Client: The target is acyl-coenzyme A thioesterase 13, and the site poses a mixed chemical problem. One helix shows greasy Met33 and Ile37 beside polar Ser32, Gln36, Lys39 and Thr40. Next to it lie a threonine loop (Thr43 to Thr45), Met99, and a loop running from Asn103 to Pro106. A binder has to bury the grease without stranding the polar groups. Mine is a nanobody, numbered sequentially along the chain.

Target sequence: MLSIFGRLSLMAMRPSTIATRLYSGHDQHVFSMVQQILKTATTTTGFDRMASNMEVVSVEPGKVRVQFKVEEEHLNGHGTLHGGYTSFLTDLISTLALMTTGNGNPGVSTDLSVAYMRSAKLNEIITIDADTLKTGKLLTFSTVDFRNEAGKLIAQGKHTKFVGGGASS

Starting binder, the first parent sequence: QVQLQESGGGLVQAGGSLRLSCAASGSTLSDYSLGWYRQAPGKLRELVAAIGVNGIAFYADSVKGRFTISRDNAKNTVYLQMNSLKAEDTAVYYCNALRFSSGEYEFYWGQGTQVTVSS

Predicted complex (target, then binder):
Amino acid sequence: MLSIFGRLSLMAMRPSTIATRLYSGHDQHVFSMVQQILKTATTTTGFDRMASNMEVVSVEPGKVRVQFKVEEEHLNGHGTLHGGYTSFLTDLISTLALMTTGNGNPGVSTDLSVAYMRSAKLNEIITIDADTLKTGKLLTFSTVDFRNEAGKLIAQGKHTKFVGGGASS
Amino acid sequence: QVQLQESGGGLVQAGGSLRLSCAASGSTLSDYSLGWYRQAPGKLRELVAAIGVNGIAFYADSVKGRFTISRDNAKNTVYLQMNSLKAEDTAVYYCNALRFSSGEYEFYWGQGTQVTVSS
Repeated sequence: MLSIFGRLSLMAMRPSTIATRLYSGHDQHVFSMVQQILKTATTTTGFDRMASNMEVVSVEPGKVRVQFKVEEEHLNGHGTLHGGYTSFLTDLISTLALMTTGNGNPGVSTDLSVAYMRSAKLNEIITIDADTLKTGKLLTFSTVDFRNEAGKLIAQGKHTKFVGGGASS
Repeated sequence: QVQLQESGGGLVQAGGSLRLSCAASGSTLSDYSLGWYRQAPGKLRELVAAIGVNGIAFYADSVKGRFTISRDNAKNTVYLQMNSLKAEDTAVYYCNALRFSSGEYEFYWGQGTQVTVSS
């Protein structure tokens, strides 16, 4: 079985901008796959459309970086980034990162938590880094870091998924 | 296995239109998300448009309002209607098909078709 996920080259990235990566042919394949999964999952009439402005920045085995601009639809009643949306993104983006490992099994969530550290406001650009920390036989463990343009951590998510059953219906 | 074949590329004047087709064989496309990508010389391959199983389309900002992706599951074909073409649209265009089945993702590419927009 050929691995879909080859080695990735990470080029230097400018602060507060979306950086374009130079990928090999195989790495372009994985990047394109992740990008299409994200765009089609969020191009919908349902709740997931809230992340339709999300852009994939880079992909490495077990790791995905995305960015989005905070828009009015992402705000809570106090005018800051909604904590519930941050929880949703923890689930979504860590799942994308997990799909870059092994056979792409998205698993089933068993635990999701978010620590909120700083607020984010309208028009801020948020960088999200999901990292698959451990892939065990039955469980996977991930972190999802949310950073503002100054590089400060605004939230950190943790996500545990069950992958041992394998099948999806 | 899915095999994808693009057609409809060619030379067209700026401001003109082309319709690309991508026909599939080996499996039906009805449970695939479908995409069109393009690659210009010296540039990375970029997603132009995608259409989910739900029939809802995504477009890159550079082509919104000018390009339309559609699918015809009965004909096992995805289309890209390209209007108001610009020199910047010159590229090789690739279709693809993506689905999750039997515990893995399947992601297939066509061979590509050249689109050249002359001024």

Consultant: One caution applies throughout: the structures are predicted, and the binding verdicts are computed from interface scores on them, not measured.

Client: Take N54S+F58L+N96Q+F100L. In the parent sequence, Asn54 grazes target Thr43 and Thr44, Phe58 packs on Lys39 and Thr43, Asn96 hydrogen-bonds to Gln36, and Phe100 packs on Pro106. How does this alter the predicted interaction?

Consultant: It is greatly diminished, by prediction, so the parent sequence stays. The model finds no dependable placement for the mutant. Losing two aromatic rings at once may weaken the packing, but the four mutations can't be separated.

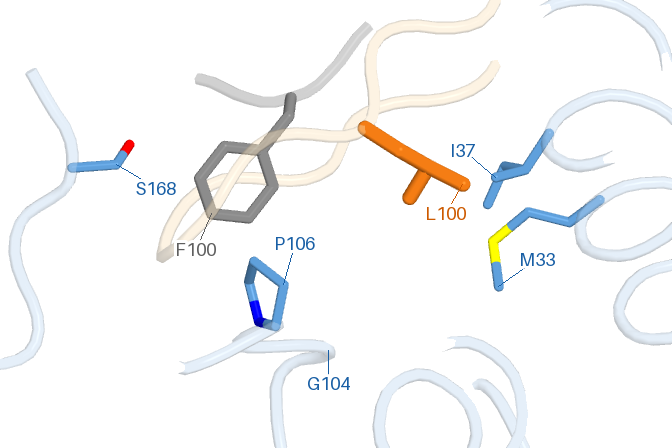
Close-up of F100L laid onto the parent's pose, with the old side chain gray, the new one orange, and target residues Met33, Ile37, Gly104, Pro106 and Ser168 blue. These views use one predicted model apiece and draw its polar contacts as dashes; the text goes by what most predictions agree on, which may be fewer bonds.

Client: Next is I56K. Ile56, in CDR2, packs on the target's Thr43 and Thr44. What is the net effect on predicted binding?

Consultant: A net gain in predicted binding, so I56K joins the parent sequence. Lys56 packs on Thr43 only, and binder Phe58 loses its own contact with Thr43. The contact list therefore doesn't explain the gain; perhaps a charged side chain simply suits this polar loop better than a greasy one.

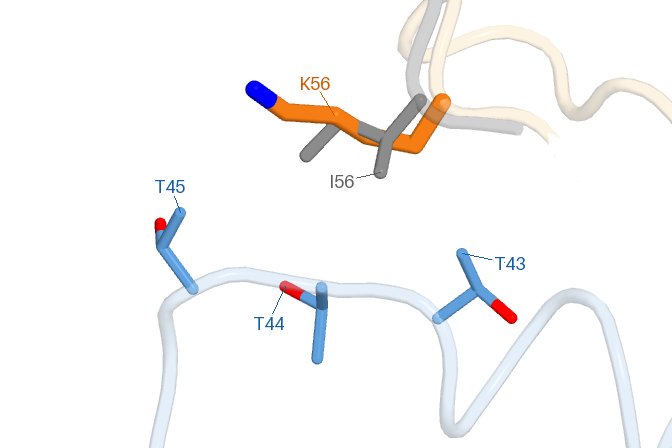
Close-up of I56K beside target residues Thr43, Thr44 and Thr45.

Client: S33P, in CDR1. Ser33 hydrogen-bonds to target Gln36 through both its side chain and its backbone, and packs on Thr40. Tighter, looser or the same?

Consultant: Much looser, by prediction, and the parent sequence is unchanged. No trustworthy pose emerges. Proline has no hydroxyl to replace serine's, which probably costs the side-chain bond to Gln36.

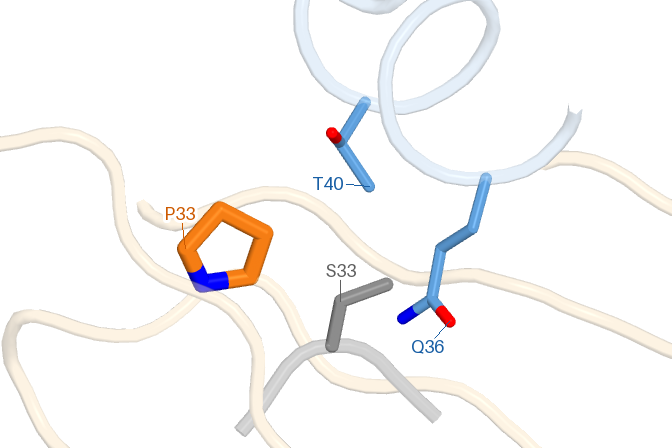
Close-up of S33P beside target residues Gln36 and Thr40.

Client: A57V, in CDR2. Ala57 only grazes the target's Thr43. How would you characterise the effect?

Consultant: Strongly unfavourable: predicted binding suffers, and the mutation is dropped. Val57 still only grazes Thr43, but the pose shifts around it. Binder Lys56 gains Thr44, and Phe100 trades Pro106 for Ile37 and Met99. Tyr105 loses Ile37, and Asn54 loses its side-chain hydrogen bond to the backbone of Thr43. The extra bulk of valine may be what disturbs the fit.

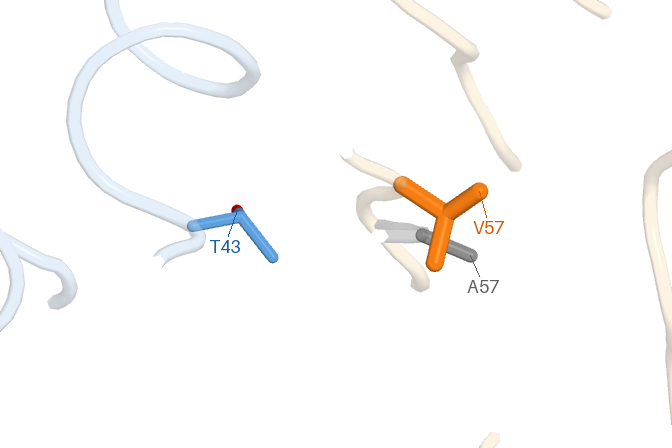
Close-up of A57V beside target residue Thr43.

Client: L98A+F100Y, both in CDR3. Leu98 packs on target Met33, Gln36 and Ile37; Phe100 packs on Pro106. How is the predicted interaction altered?

Consultant: It is greatly diminished in the predictions, and the parent sequence stays. The mutant has no reliable pose. Alanine is probably too small to cover what Leu98 covers, though the share due to F100Y is unknown.

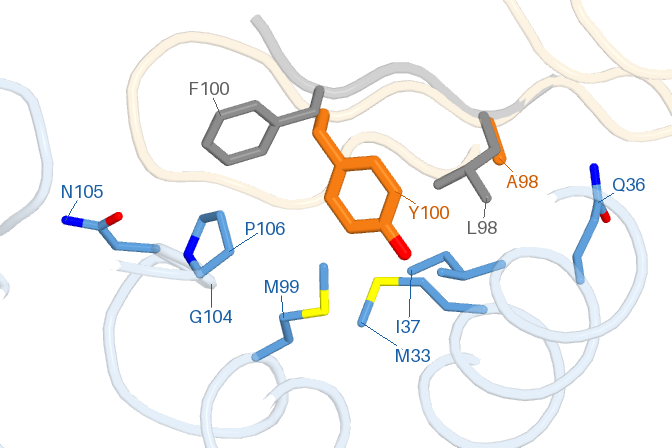
Close-up of L98A and F100Y laid onto the parent's pose, with target residues Met33, Gln36, Ile37, Met99, Gly104, Asn105 and Pro106.

Client: Y105F removes a single hydroxyl. Tyr105, in CDR3, packs on the target's Met33, Ile37 and Met99. What is the net effect?

Consultant: A large net loss in predicted binding, so Tyr105 stays. Phe105 keeps Ile37 and Met99 but loses Met33, as does binder Leu98. The hydroxyl seems to matter, yet no hydrogen bond is listed for it, so the contacts explain this only in part.

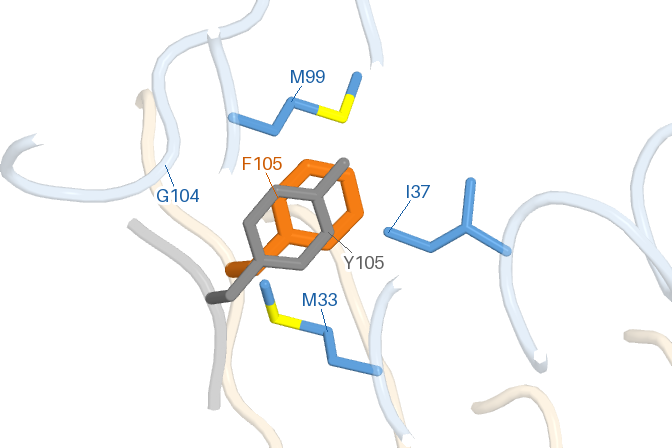
Close-up of Y105F beside target residues Met33, Ile37, Met99 and Gly104.

Client: A50K, in CDR2. Ala50 lightly touches target Gln36 and Thr40. Verdict?

Consultant: Much looser, by prediction; the parent sequence is kept. The model no longer places the binder with confidence. A long, charged side chain is probably too large where small alanine sits against the helix.

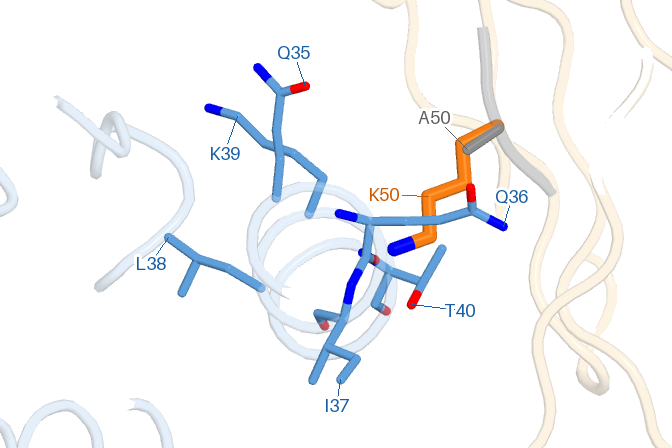
Close-up of A50K laid onto the parent's pose, with target residues Gln35, Gln36, Ile37, Leu38, Lys39 and Thr40.

Client: G35E+L98V. Gly35, in CDR1, makes slight contact with target Gln36, and Leu98 packs on Met33, Gln36 and Ile37. How would you characterise this one?

Consultant: Strongly unfavourable: predicted binding suffers, and neither mutation is kept. The pose is lost. Glutamate brings both bulk and charge to a spot held by glycine, a likely problem, but L98V may contribute too.

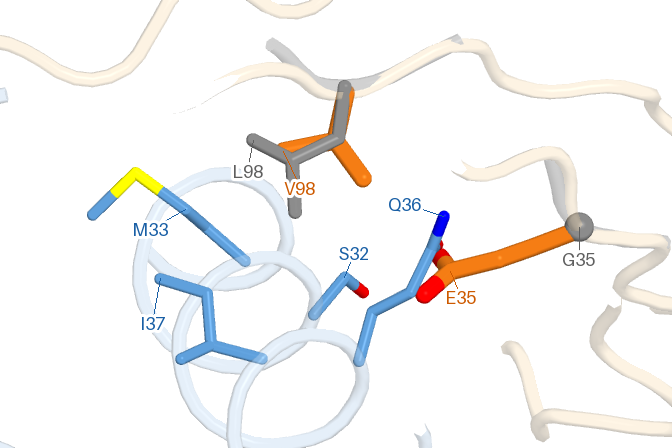
Close-up of G35E and L98V laid onto the parent's pose, with target residues Ser32, Met33, Gln36 and Ile37.

Client: L34S+Y105W. Leu34, in CDR1, barely meets target Gln36; Tyr105 packs on Met33, Ile37 and Met99. How does the predicted interaction change?

Consultant: It is enhanced, by prediction, and both mutations enter the parent sequence. Ser34 still barely meets Gln36. Trp105 keeps all three packing contacts, adds Gly104, and its side chain hydrogen-bonds to that residue's backbone. A larger aromatic with a polar group plausibly helps, though L34S is not tested apart from it.

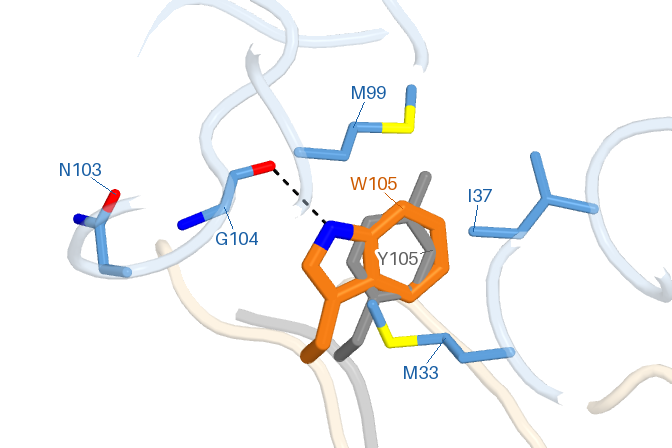
Close-up of Y105W beside target residues Met33, Ile37, Met99, Asn103 and Gly104.

Client: G103Y, in CDR3. The backbone of binder Gly103 hydrogen-bonds to the target's Asn103. What is the net effect?

Consultant: No net effect of note on predicted binding, so the parent sequence keeps Gly103. The same backbone hydrogen bond remains. Since it doesn't depend on the side chain, the change probably matters little.

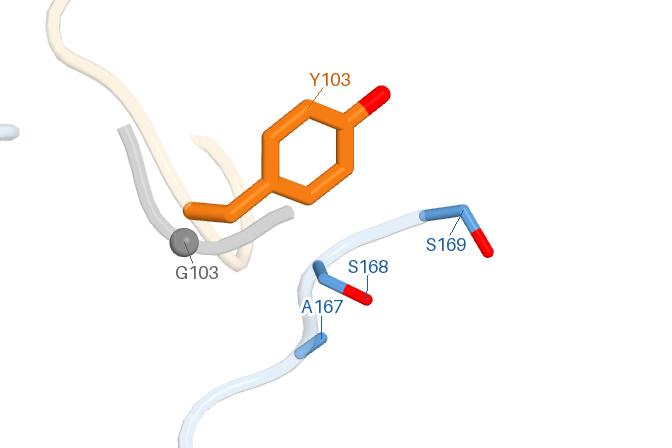
Close-up of G103Y, with target residues Ala167, Ser168 and Ser169.

Client: E104G, next door. Binder Glu104 only brushes target Asn103. Tighter, looser or the same?

Consultant: About the same, by prediction, and the parent sequence retains Glu104. Gly104 also just brushes Asn103. The pose shifts a little: binder Phe100 gains the target's Gly104 while Leu98 loses Ile37. A charge with so little contact is probably dispensable.

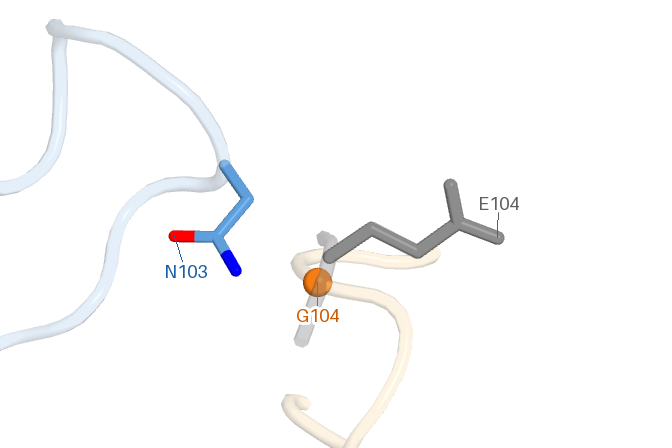
Close-up of E104G beside target residue Asn103.

Client: F58T+F100V. Phe58 now packs on target Lys39 alone, and Phe100 on Asn105, Pro106 and Ser168. How would you characterise the effect?

Consultant: Strongly unfavourable: predicted binding suffers, and the parent sequence stands. The model can't settle the mutant on the site. Threonine has no aromatic ring to lay against Lys39, a possible cause, but the pair is tested only together.

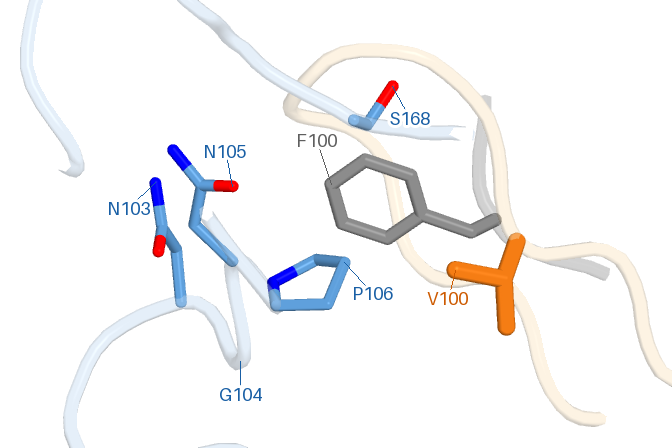
Close-up of F100V laid onto the parent's pose, with target residues Asn103, Gly104, Asn105, Pro106 and Ser168.

Client: S33H+N54Q+K56S+F107Y. Ser33 hydrogen-bonds to target Gln36, Asn54's side chain to the backbone of Thr43. Lys56 packs on Thr43, and Phe107 on His29, Ser32 and Met33. How is the predicted interaction altered?

Consultant: It is greatly diminished, by prediction, and nothing is carried forward. No convincing pose remains. Four working contacts are disturbed at once, so the cause can't be assigned.

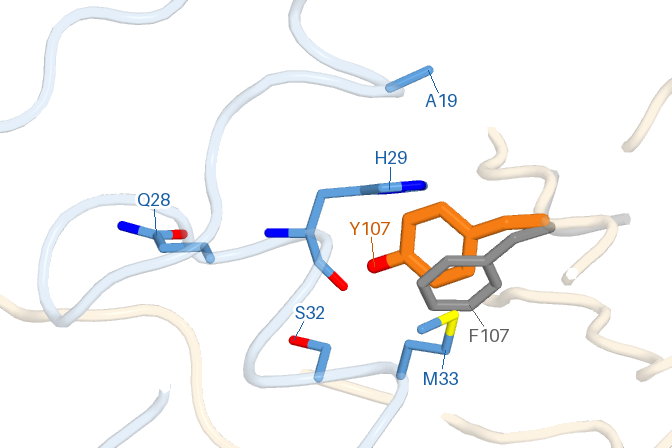
Close-up of F107Y laid onto the parent's pose, with target residues Ala19, Gln28, His29, Ser32 and Met33.

Client: N54D+K56G+F58T+F107A. The old contacts are those just described, plus Phe58 on target Lys39. What is the net effect?

Consultant: A net loss in predicted binding, plain rather than large; the parent sequence stays. The binder adopts a different pose. Asp54 forms a salt bridge with Lys39, and Thr58 packs on His29, Ser32 and Met33 and hydrogen-bonds to the backbone of His29. Gly56 only skims Gln36, and Ala107 packs on Pro106. The new polar contacts probably don't repay the lost aromatic surface.

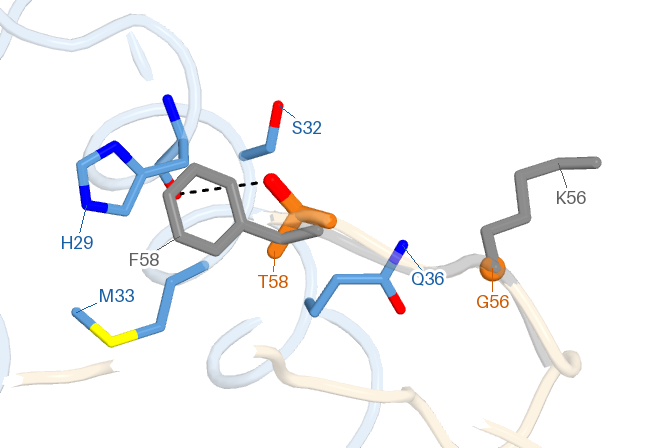
Close-up of K56G and F58T, the old binder laid onto the new pose, with target residues His29, Ser32, Met33 and Gln36.

Client: F58Y+F100V+E104G+W105Y. Phe58 packs on target Lys39; Phe100 on Asn105, Pro106 and Ser168; Glu104 brushes Asn103. Trp105 packs on Met33, Ile37, Met99 and Gly104, and hydrogen-bonds to Gly104's backbone. Verdict?

Consultant: Tighter, by prediction, and all four mutations are adopted. Tyr58 keeps Lys39. Val100 moves onto Ile37 and Met99, Gly104 brushes Asn103 through Pro106, and the backbone of binder Ser102 gains a hydrogen bond to Asn105. Tyr105 keeps Met33, Met99 and Gly104 but gives up Ile37 and the hydrogen bond. Greasy valine meeting greasy Ile37 and Met99 may help, but the four aren't separated.

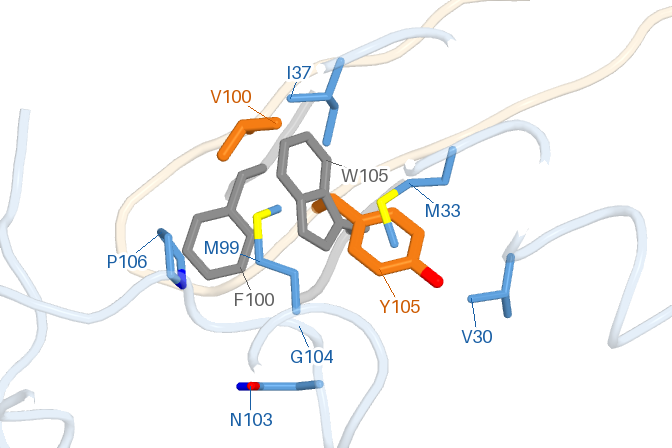
Close-up of F100V and W105Y, with target residues Val30, Met33, Ile37, Met99, Asn103, Gly104 and Pro106.

Client: Which sequence is the overall best?

Consultant: This last mutant, predicted to bind far better than the starting binder. It differs from the start by L34S, I56K, F58Y, F100V and E104G; position 105 is back to tyrosine.

Final binder: QVQLQESGGGLVQAGGSLRLSCAASGSTLSDYSSGWYRQAPGKLRELVAAIGVNGKAYYADSVKGRFTISRDNAKNTVYLQMNSLKAEDTAVYYCNALRVSSGGYEFYWGQGTQVTVSS

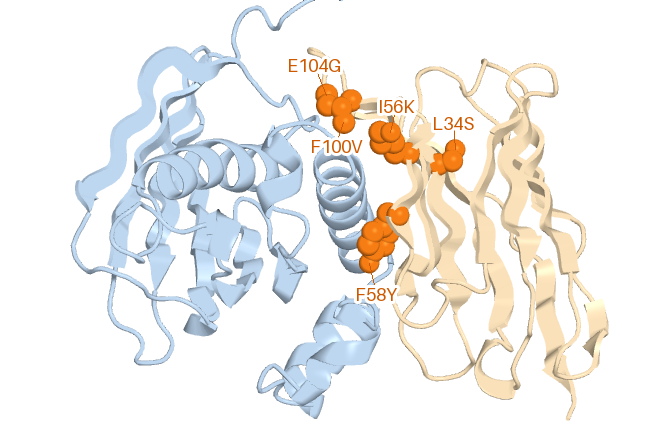
The whole final complex, target pale blue and binder pale orange, with the side chains that differ from the start as orange spheres.

Client: So what does this target want from a binder?

Consultant: The predictions favor a greasy CDR3 core over Met33, Ile37 and Met99. Leu98 belongs there: alanine and valine both appear only in failing combinations. Position 105 favors an aromatic with a polar group, tyrosine or tryptophan, since phenylalanine alone costs a lot. Position 100 is less settled: valine sits in both a failing and a winning combination. Phe107 covers His29, Ser32 and Met33, and both combinations that replace it lose.

Around that core, small polar side chains serve the helix and threonine loop: Ser33 and Asn96 for Gln36, Asn54 for the backbone of Thr43. Only Ser33 has a single-mutation test behind it. Lysine is favored over isoleucine at 56, and an aromatic at 58 seems to suit Lys39, since leucine and threonine appear only in losing combinations.

Avoid bulk at Ala50 and Ala57, and probably at Gly35. Positions 103 and 104 look tolerant, so they offer room for change but little predicted gain by themselves. Whether any of these designs really binds remains unknown until it is measured.